Side-chain changes in a minibinder against the methyltransferase RsmD

The starting design is a helical minibinder of 92 residues, and it has no well-defined position on its modelled target, the 16S rRNA (guanine(966)-N(2))-methyltransferase RsmD from Planctomycetota. Binding has not been measured, and all the structures and outcomes described here are computed predictions.

Target sequence: MRIIAGRLRHRKLLSNPGTTTRPIIDRAKVMLFDRIRDRLPNARVADLFCGTGTLGLEALSRGARSVVFIERDHRAYELLRQNVAALDVGRQALCWRIDLRRCSLLPKGDVLWAPYDLVFFDPPYAVAEELQPGGDWHRCLVRLSRPALTLPEALLVVRTPRETALTLPACWRMEHVIEIASMRIVLAVKGDIGSEPEDAEPPEPVDRDDPSTSQT

Starting binder sequence: SDQEEFDKLMLKIVLELVKEVGKLPPGTREGENEADKLVRKKMKAFFKRKMKKFGIEPGTGAYRAALREDYDKFYFLFQKYRKQEQERQARQ

The predicted pose of the binder on its target:
Amino acid sequence: MRIIAGRLRHRKLLSNPGTTTRPIIDRAKVMLFDRIRDRLPNARVADLFCGTGTLGLEALSRGARSVVFIERDHRAYELLRQNVAALDVGRQALCWRIDLRRCSLLPKGDVLWAPYDLVFFDPPYAVAEELQPGGDWHRCLVRLSRPALTLPEALLVVRTPRETALTLPACWRMEHVIEIASMRIVLAVKGDIGSEPEDAEPPEPVDRDDPSTSQT
Amino acid sequence: SDQEEFDKLMLKIVLELVKEVGKLPPGTREGENEADKLVRKKMKAFFKRKMKKFGIEPGTGAYRAALREDYDKFYFLFQKYRKQEQERQARQ
């Protein structure tokens, strides 16, 4: 597993055991990042369900300003931190080991990590029904449309199994779909600020585990 | 300059917005939803007006870079003055 392009190109990333998906992951990353190329310079990125950080770190390599990484799994989180350290990007990376449903996504302090220009949303496939209206991840997609979290014209990148029925909240307009192997990557743009989010779930205000990078 | 004019306009809009938000029930879901709507409406109106004046087209990299910069300024000012207004109301 490695960074494909940018200032960190060819740098190796630690990954969970297994190499079976590496060639497919690289090709999917090429297709995705070629499509979103003009979104990357100086972008504030949120890499949600980030795993070992492959998407967010690629974005940093290609000119993103910063990435907030969210990963609740301890093993994946440890590897993420090692990748951030090995690449020497700690000043551009905020790593939170937390459940996204309990995270504000609004880091405190004077450093502006939000609102985000680009959001990677890559939930575990086992919970695909949570992407339907009424599900936890559908509510997260609604919450991500708040002005405090994302800019107008912000890009949302959702990865699902190819056969997953996905109903995006109205505030996210589908722009493009990449289908490769068993995966689907949906690119959606946040609608006009005047778009009505009244069907949107109210924000989850509670962030009982709002750690900084110092927590790790 | 036009930039200075828009910086002054941004501050004026933020201060008006803080007053309007300050009239909403604090700590309620409905009040926060209404505050979000007001913030979005004012930000949209301000930014649309500014981009038209500077001739910057939607969907371009220049547009998104300007959005990023102006949203940073707008949110910084809004959070600053909202906190001051909440402190003023607590004294009353």

Each round makes one change to the current lead, the best design so far, and is judged against it. Round 1 puts phenylalanine in place of Tyr71, on the binder's third helix, and is predicted to be neutral. The ring stays and the hydroxyl goes, but neither version sits reliably enough for contacts to be assigned. Tyrosine is retained.

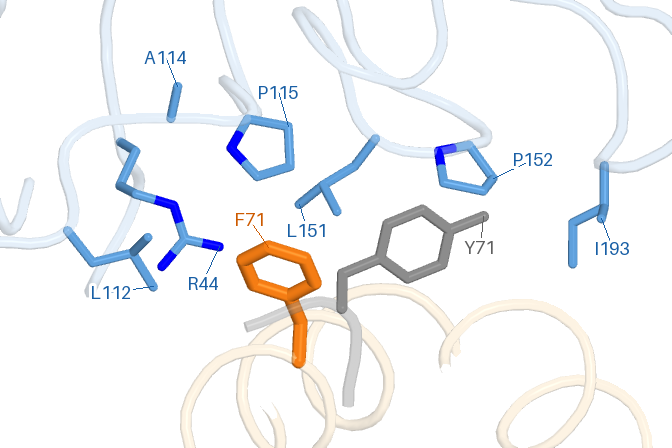
Phenylalanine (orange, the new side chain) in place of Tyr71 (gray, the old), with target residues in blue, including Pro115, Leu151 and Pro152. Here and below, any dashes link polar atoms that lie close in one sampled model; a bond that most other predictions lack is treated as absent in the text.

Round 2 tries asparagine in place of Arg64 on the same helix, and predicted affinity decreases. A long, positive side chain becomes short and neutral, but with both placements uncertain the cause remains open.

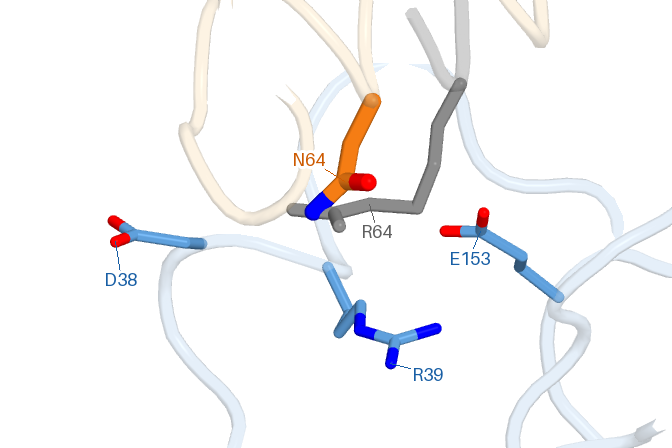
Asparagine in place of Arg64, with target Asp38, Arg39 and Glu153.

Lysine in place of Tyr71, in round 3, is predicted to be deleterious. Again there are no dependable contacts, though comparison with phenylalanine suggests that this position prefers a nonpolar group to a charge. The starting design remains the current lead.

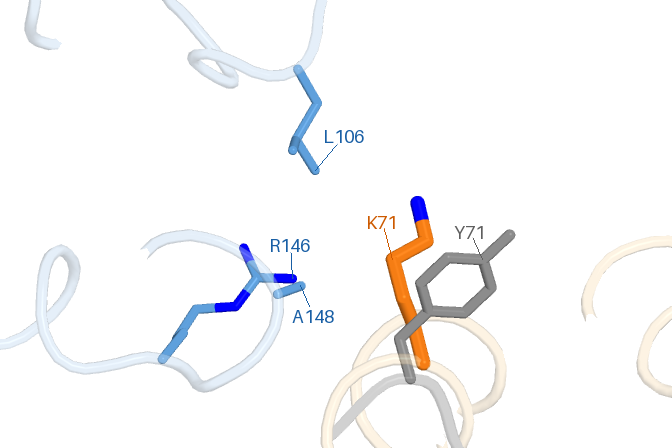
Lysine in place of Tyr71, the old binder overlaid on the new pose, with target Leu106, Arg146 and Ala148.

Round 4 puts aspartate in place of Arg40, on the second helix, and predicted affinity increases. The binder now takes up a definite position, with Asp40 against Pro147 in a target loop. That contact does not reveal whether the shorter side chain or the reversed charge is responsible. The change is carried forward.

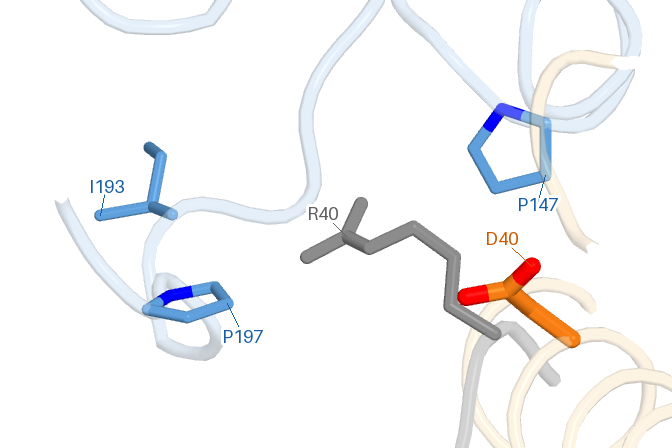
Aspartate in place of Arg40, with target Pro147, Ile193 and Pro197.

In round 5, aspartate in place of Leu67 on the third helix is predicted to be strongly deleterious. Leucine rests on target Pro152, whereas the variant has no reliable placement. A carboxylate is costly to remove from water and is probably a poor partner for the nonpolar proline ring. Leucine stays.

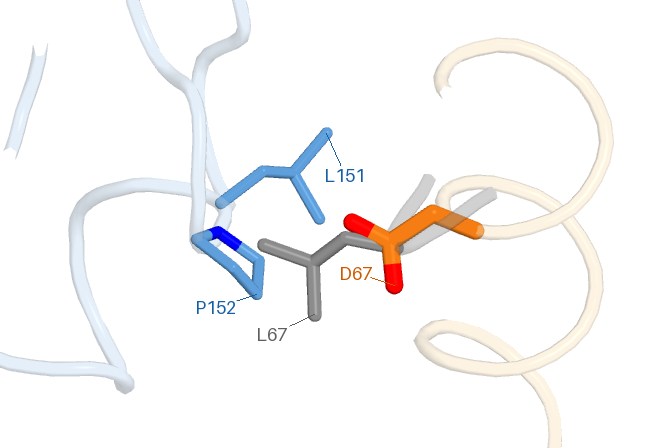
Aspartate in place of Leu67, with target Leu151 and Pro152.

With glutamine in place of Tyr71 in round 6, predicted affinity decreases sharply. In the current lead, the tyrosine lies against target Pro115 and Leu151 and hydrogen-bonds to the backbone of target Pro147. With glutamine, the binder's position becomes uncertain. An amide can also form hydrogen bonds, so the likelier loss is the ring's nonpolar surface. The change is dropped.

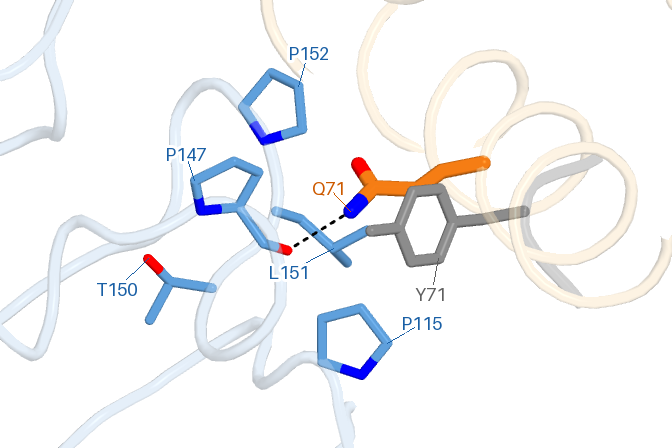
Glutamine in place of Tyr71, with target Pro115, Pro147, Leu151 and Pro152.

Round 7 introduces leucine in place of Tyr75, also on the third helix, and is predicted to be beneficial. The tyrosine has no persistent partner, while leucine meets target Pro115 and Pro147, suggesting that a smaller aliphatic group fits these rings better. The binder shifts, bringing its Lys37 onto target Ile193 and its Asp40 near the similarly charged target Asp192, while its Arg64 loses a salt bridge to target Asp38. This variant becomes the current lead.

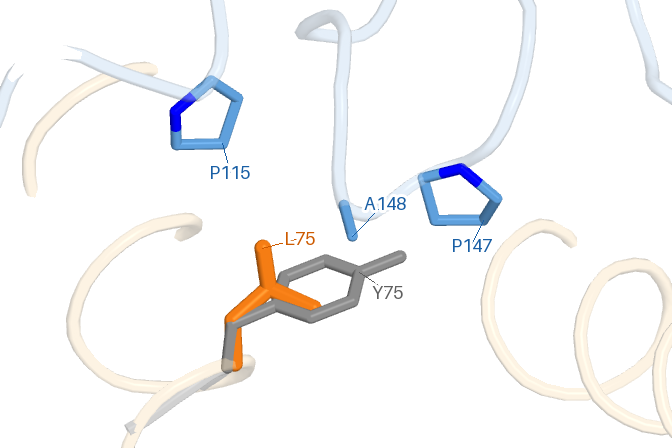
Leucine in place of Tyr75, the old binder overlaid on the new pose, with target Pro115, Pro147 and Ala148.

Valine in place of Tyr71, in round 8, leaves predicted affinity about the same. Both side chains touch target Leu151 and Pro152, so an aromatic ring appears dispensable. The binder also moves: its Lys37 trades target Ile193 for Gly194, and its Met43 and Tyr63 reach target Pro152 and Glu153, respectively. The current lead keeps tyrosine.

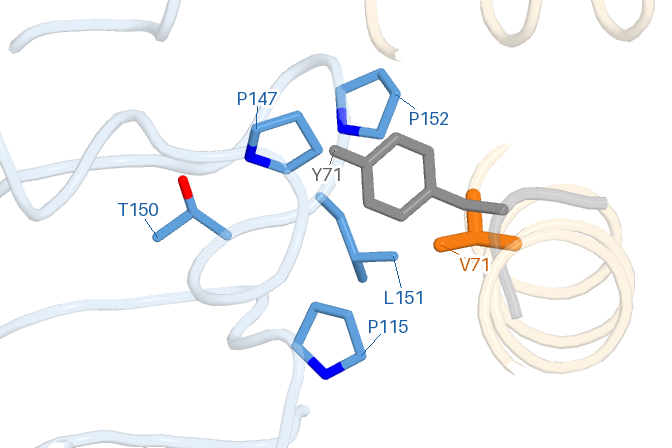
Valine in place of Tyr71, with target Pro115, Pro147, Leu151 and Pro152.

Round 9 sets methionine in place of Asp40, and predicted affinity decreases greatly. Despite its proximity to target Asp192, the aspartate lies against target Ile193 and hydrogen-bonds to its backbone. Methionine touches target Pro147 instead. The binder gains contacts with target Glu153, but its Asp36 and Val39 leave target Pro147 and its Lys37 leaves target Ile193. A short hydrogen-bond acceptor may help hold the second helix in register, and aspartate is retained.

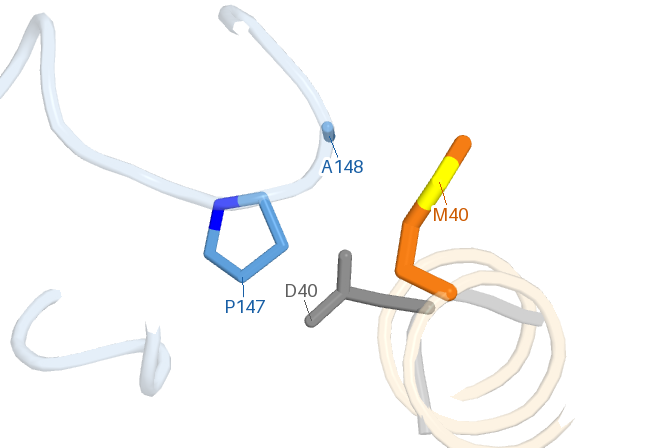
Methionine in place of Asp40, the old binder overlaid on the new pose, with target Pro147 and Ala148.

In round 10, glycine in place of Glu20 on the first helix is predicted to be neutral. Neither residue has a lasting contact with the target, which may explain the tolerance, although a shift carries binder Lys37 from target Ile193 to Gly194. The change is not kept.

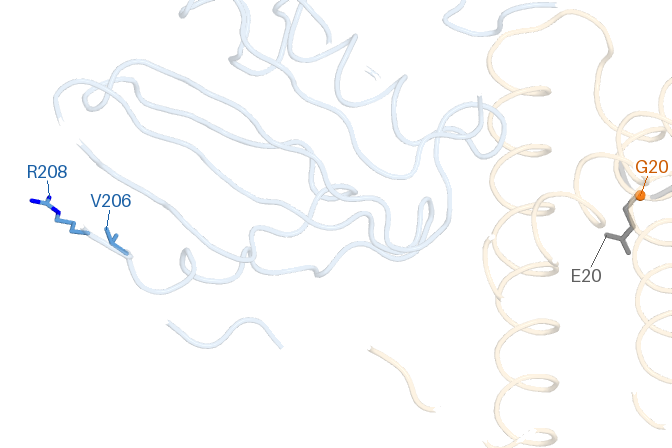
Glycine in place of Glu20, with target Val206 and Arg208.

Histidine in place of Leu67, in round 11, is predicted to be highly deleterious. Histidine still reaches target Pro152, but the binder moves, and its Lys37 and Lys44 come away from target Ile193 and Pro152, respectively. Together with the aspartate result, this suggests that the position needs a nonpolar side chain of suitable shape. Leucine again stays.

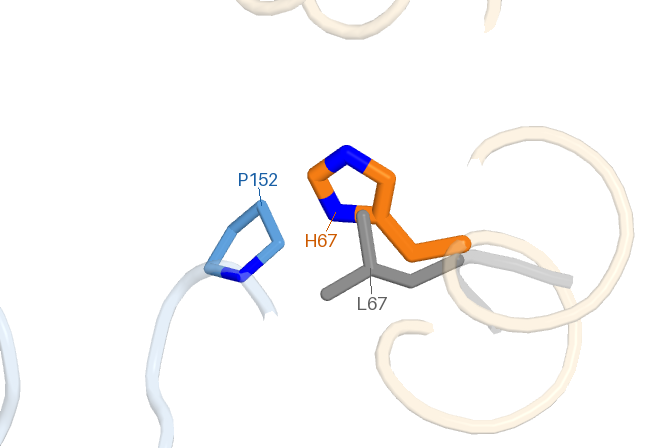
Histidine in place of Leu67, with target Pro152.

Round 12 places valine in place of Lys41 on the second helix, and predicted affinity decreases. Neither side chain engages the target steadily, so direct contacts offer no explanation. The effect may be indirect, since valine is less suited to helices and the binder repositions, with its Asp36, Lys37 and Val39 losing their partners as other contacts form. Lysine is retained.

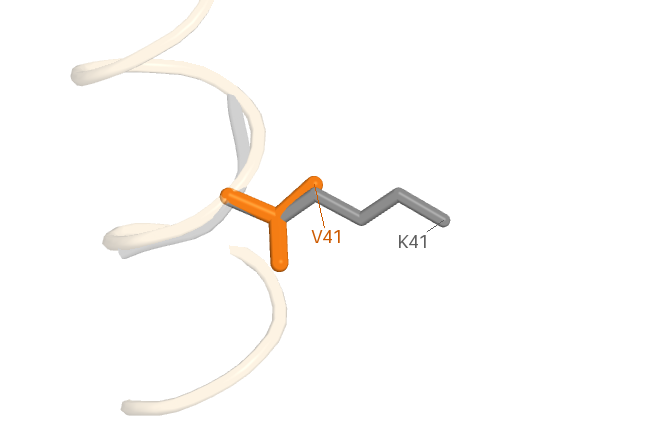
Valine in place of Lys41, the old binder overlaid on the new pose, with no target residue near enough to draw.

With aspartate in place of Lys44 in round 13, predicted affinity decreases steeply. This second-helix lysine forms a salt bridge with target Asp192, hydrogen-bonds to the backbone of target Gly191 and leans on target Pro152. Aspartate does none of this, touching target Pro147 and Ile193 in an altered pose. The charge reversal probably removes an anchor, and a new salt bridge between binder Asp40 and target Arg146 does not make up for it. The current lead is unchanged.

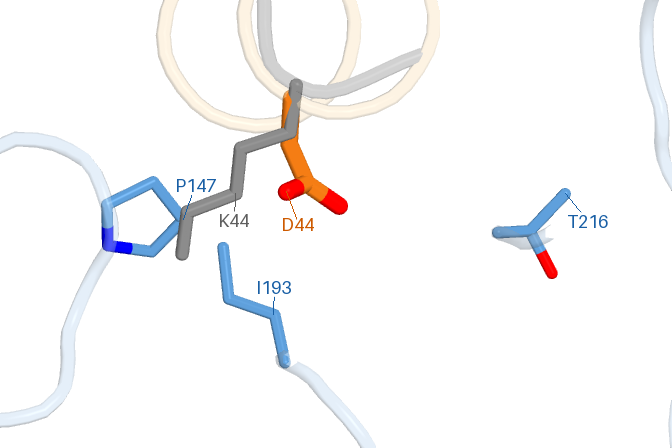
Aspartate in place of Lys44, the old binder overlaid on the new pose, with target Pro147, Ile193 and Thr216.

Round 14 puts phenylalanine in place of Met43, on the second helix, and is predicted to be strongly beneficial. Methionine has no consistent target contact, whereas phenylalanine rests on target Pro152. Aromatic rings pair well with proline rings, a plausible source of the gain. Binder Tyr63 also gains packing and a hydrogen bond with target Glu153, and binder Lys37 adds target Gly194, while binder Lys44 and Leu75 lose touch with target Pro152 and Pro115, respectively. The change is carried forward.

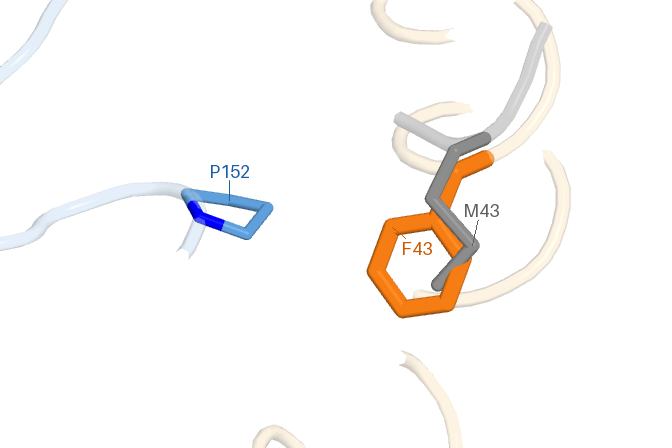
Phenylalanine in place of Met43, with target Pro152.

Tyrosine in place of Lys37 on the same helix, in round 15, is predicted to be neutral. Lysine lies along target Ile193 and Gly194, and tyrosine along target Gly194 and Ser195, apparently an even exchange on the same loop. Lysine stays.

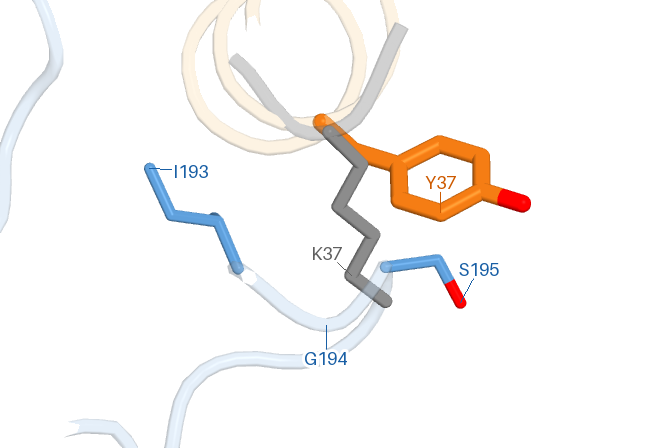
Tyrosine in place of Lys37, with target Ile193, Gly194 and Ser195.

The best design overall is that of round 14, with aspartate in place of Arg40, phenylalanine in place of Met43 and leucine in place of Tyr75. Its modelled interface is well defined, and its predicted affinity is far above that of the start.

Final binder sequence: SDQEEFDKLMLKIVLELVKEVGKLPPGTREGENEADKLVDKKFKAFFKRKMKKFGIEPGTGAYRAALREDYDKFLFLFQKYRKQEQERQARQ

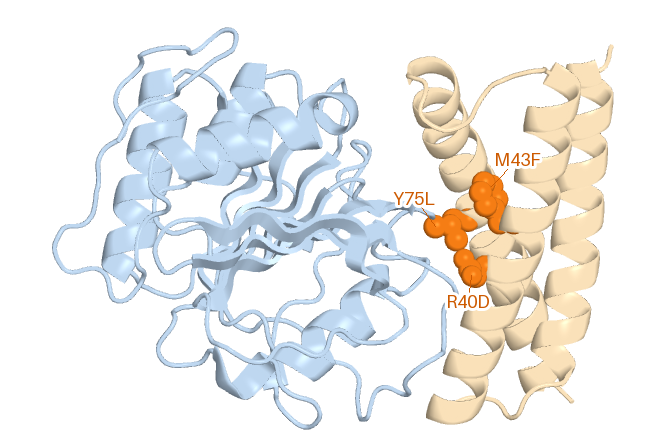
The whole final complex, with the target in pale blue, the binder in pale orange and the side chains that differ from the start as orange spheres.

Against this target, the predictions favor a binder whose second and third helices cover the nonpolar loop residues Pro115, Pro147, Leu151 and Pro152 of RsmD. On the binder, that means an aromatic ring at position 43, leucine at 67 and 75, and a largely nonpolar side chain at 71, where phenylalanine and valine each match tyrosine in the design tested.

Around this patch, the predictions favor a short hydrogen-bond acceptor at binder position 40 for the backbone of target Ile193, and a long, positive side chain at 44 for target Gly191 and Asp192. The final model also has binder Tyr63 hydrogen-bonded to target Glu153, and salt bridges from binder Arg68 and Asp72 to target Asp117 and Arg44, respectively, though no round changes those positions. The binder changes that the predictions disfavor are polar or charged replacements for the nonpolar surface at 67 and 71, arginine or methionine at 40, aspartate at 44 and, for less clear reasons, valine at 41 and asparagine at 64.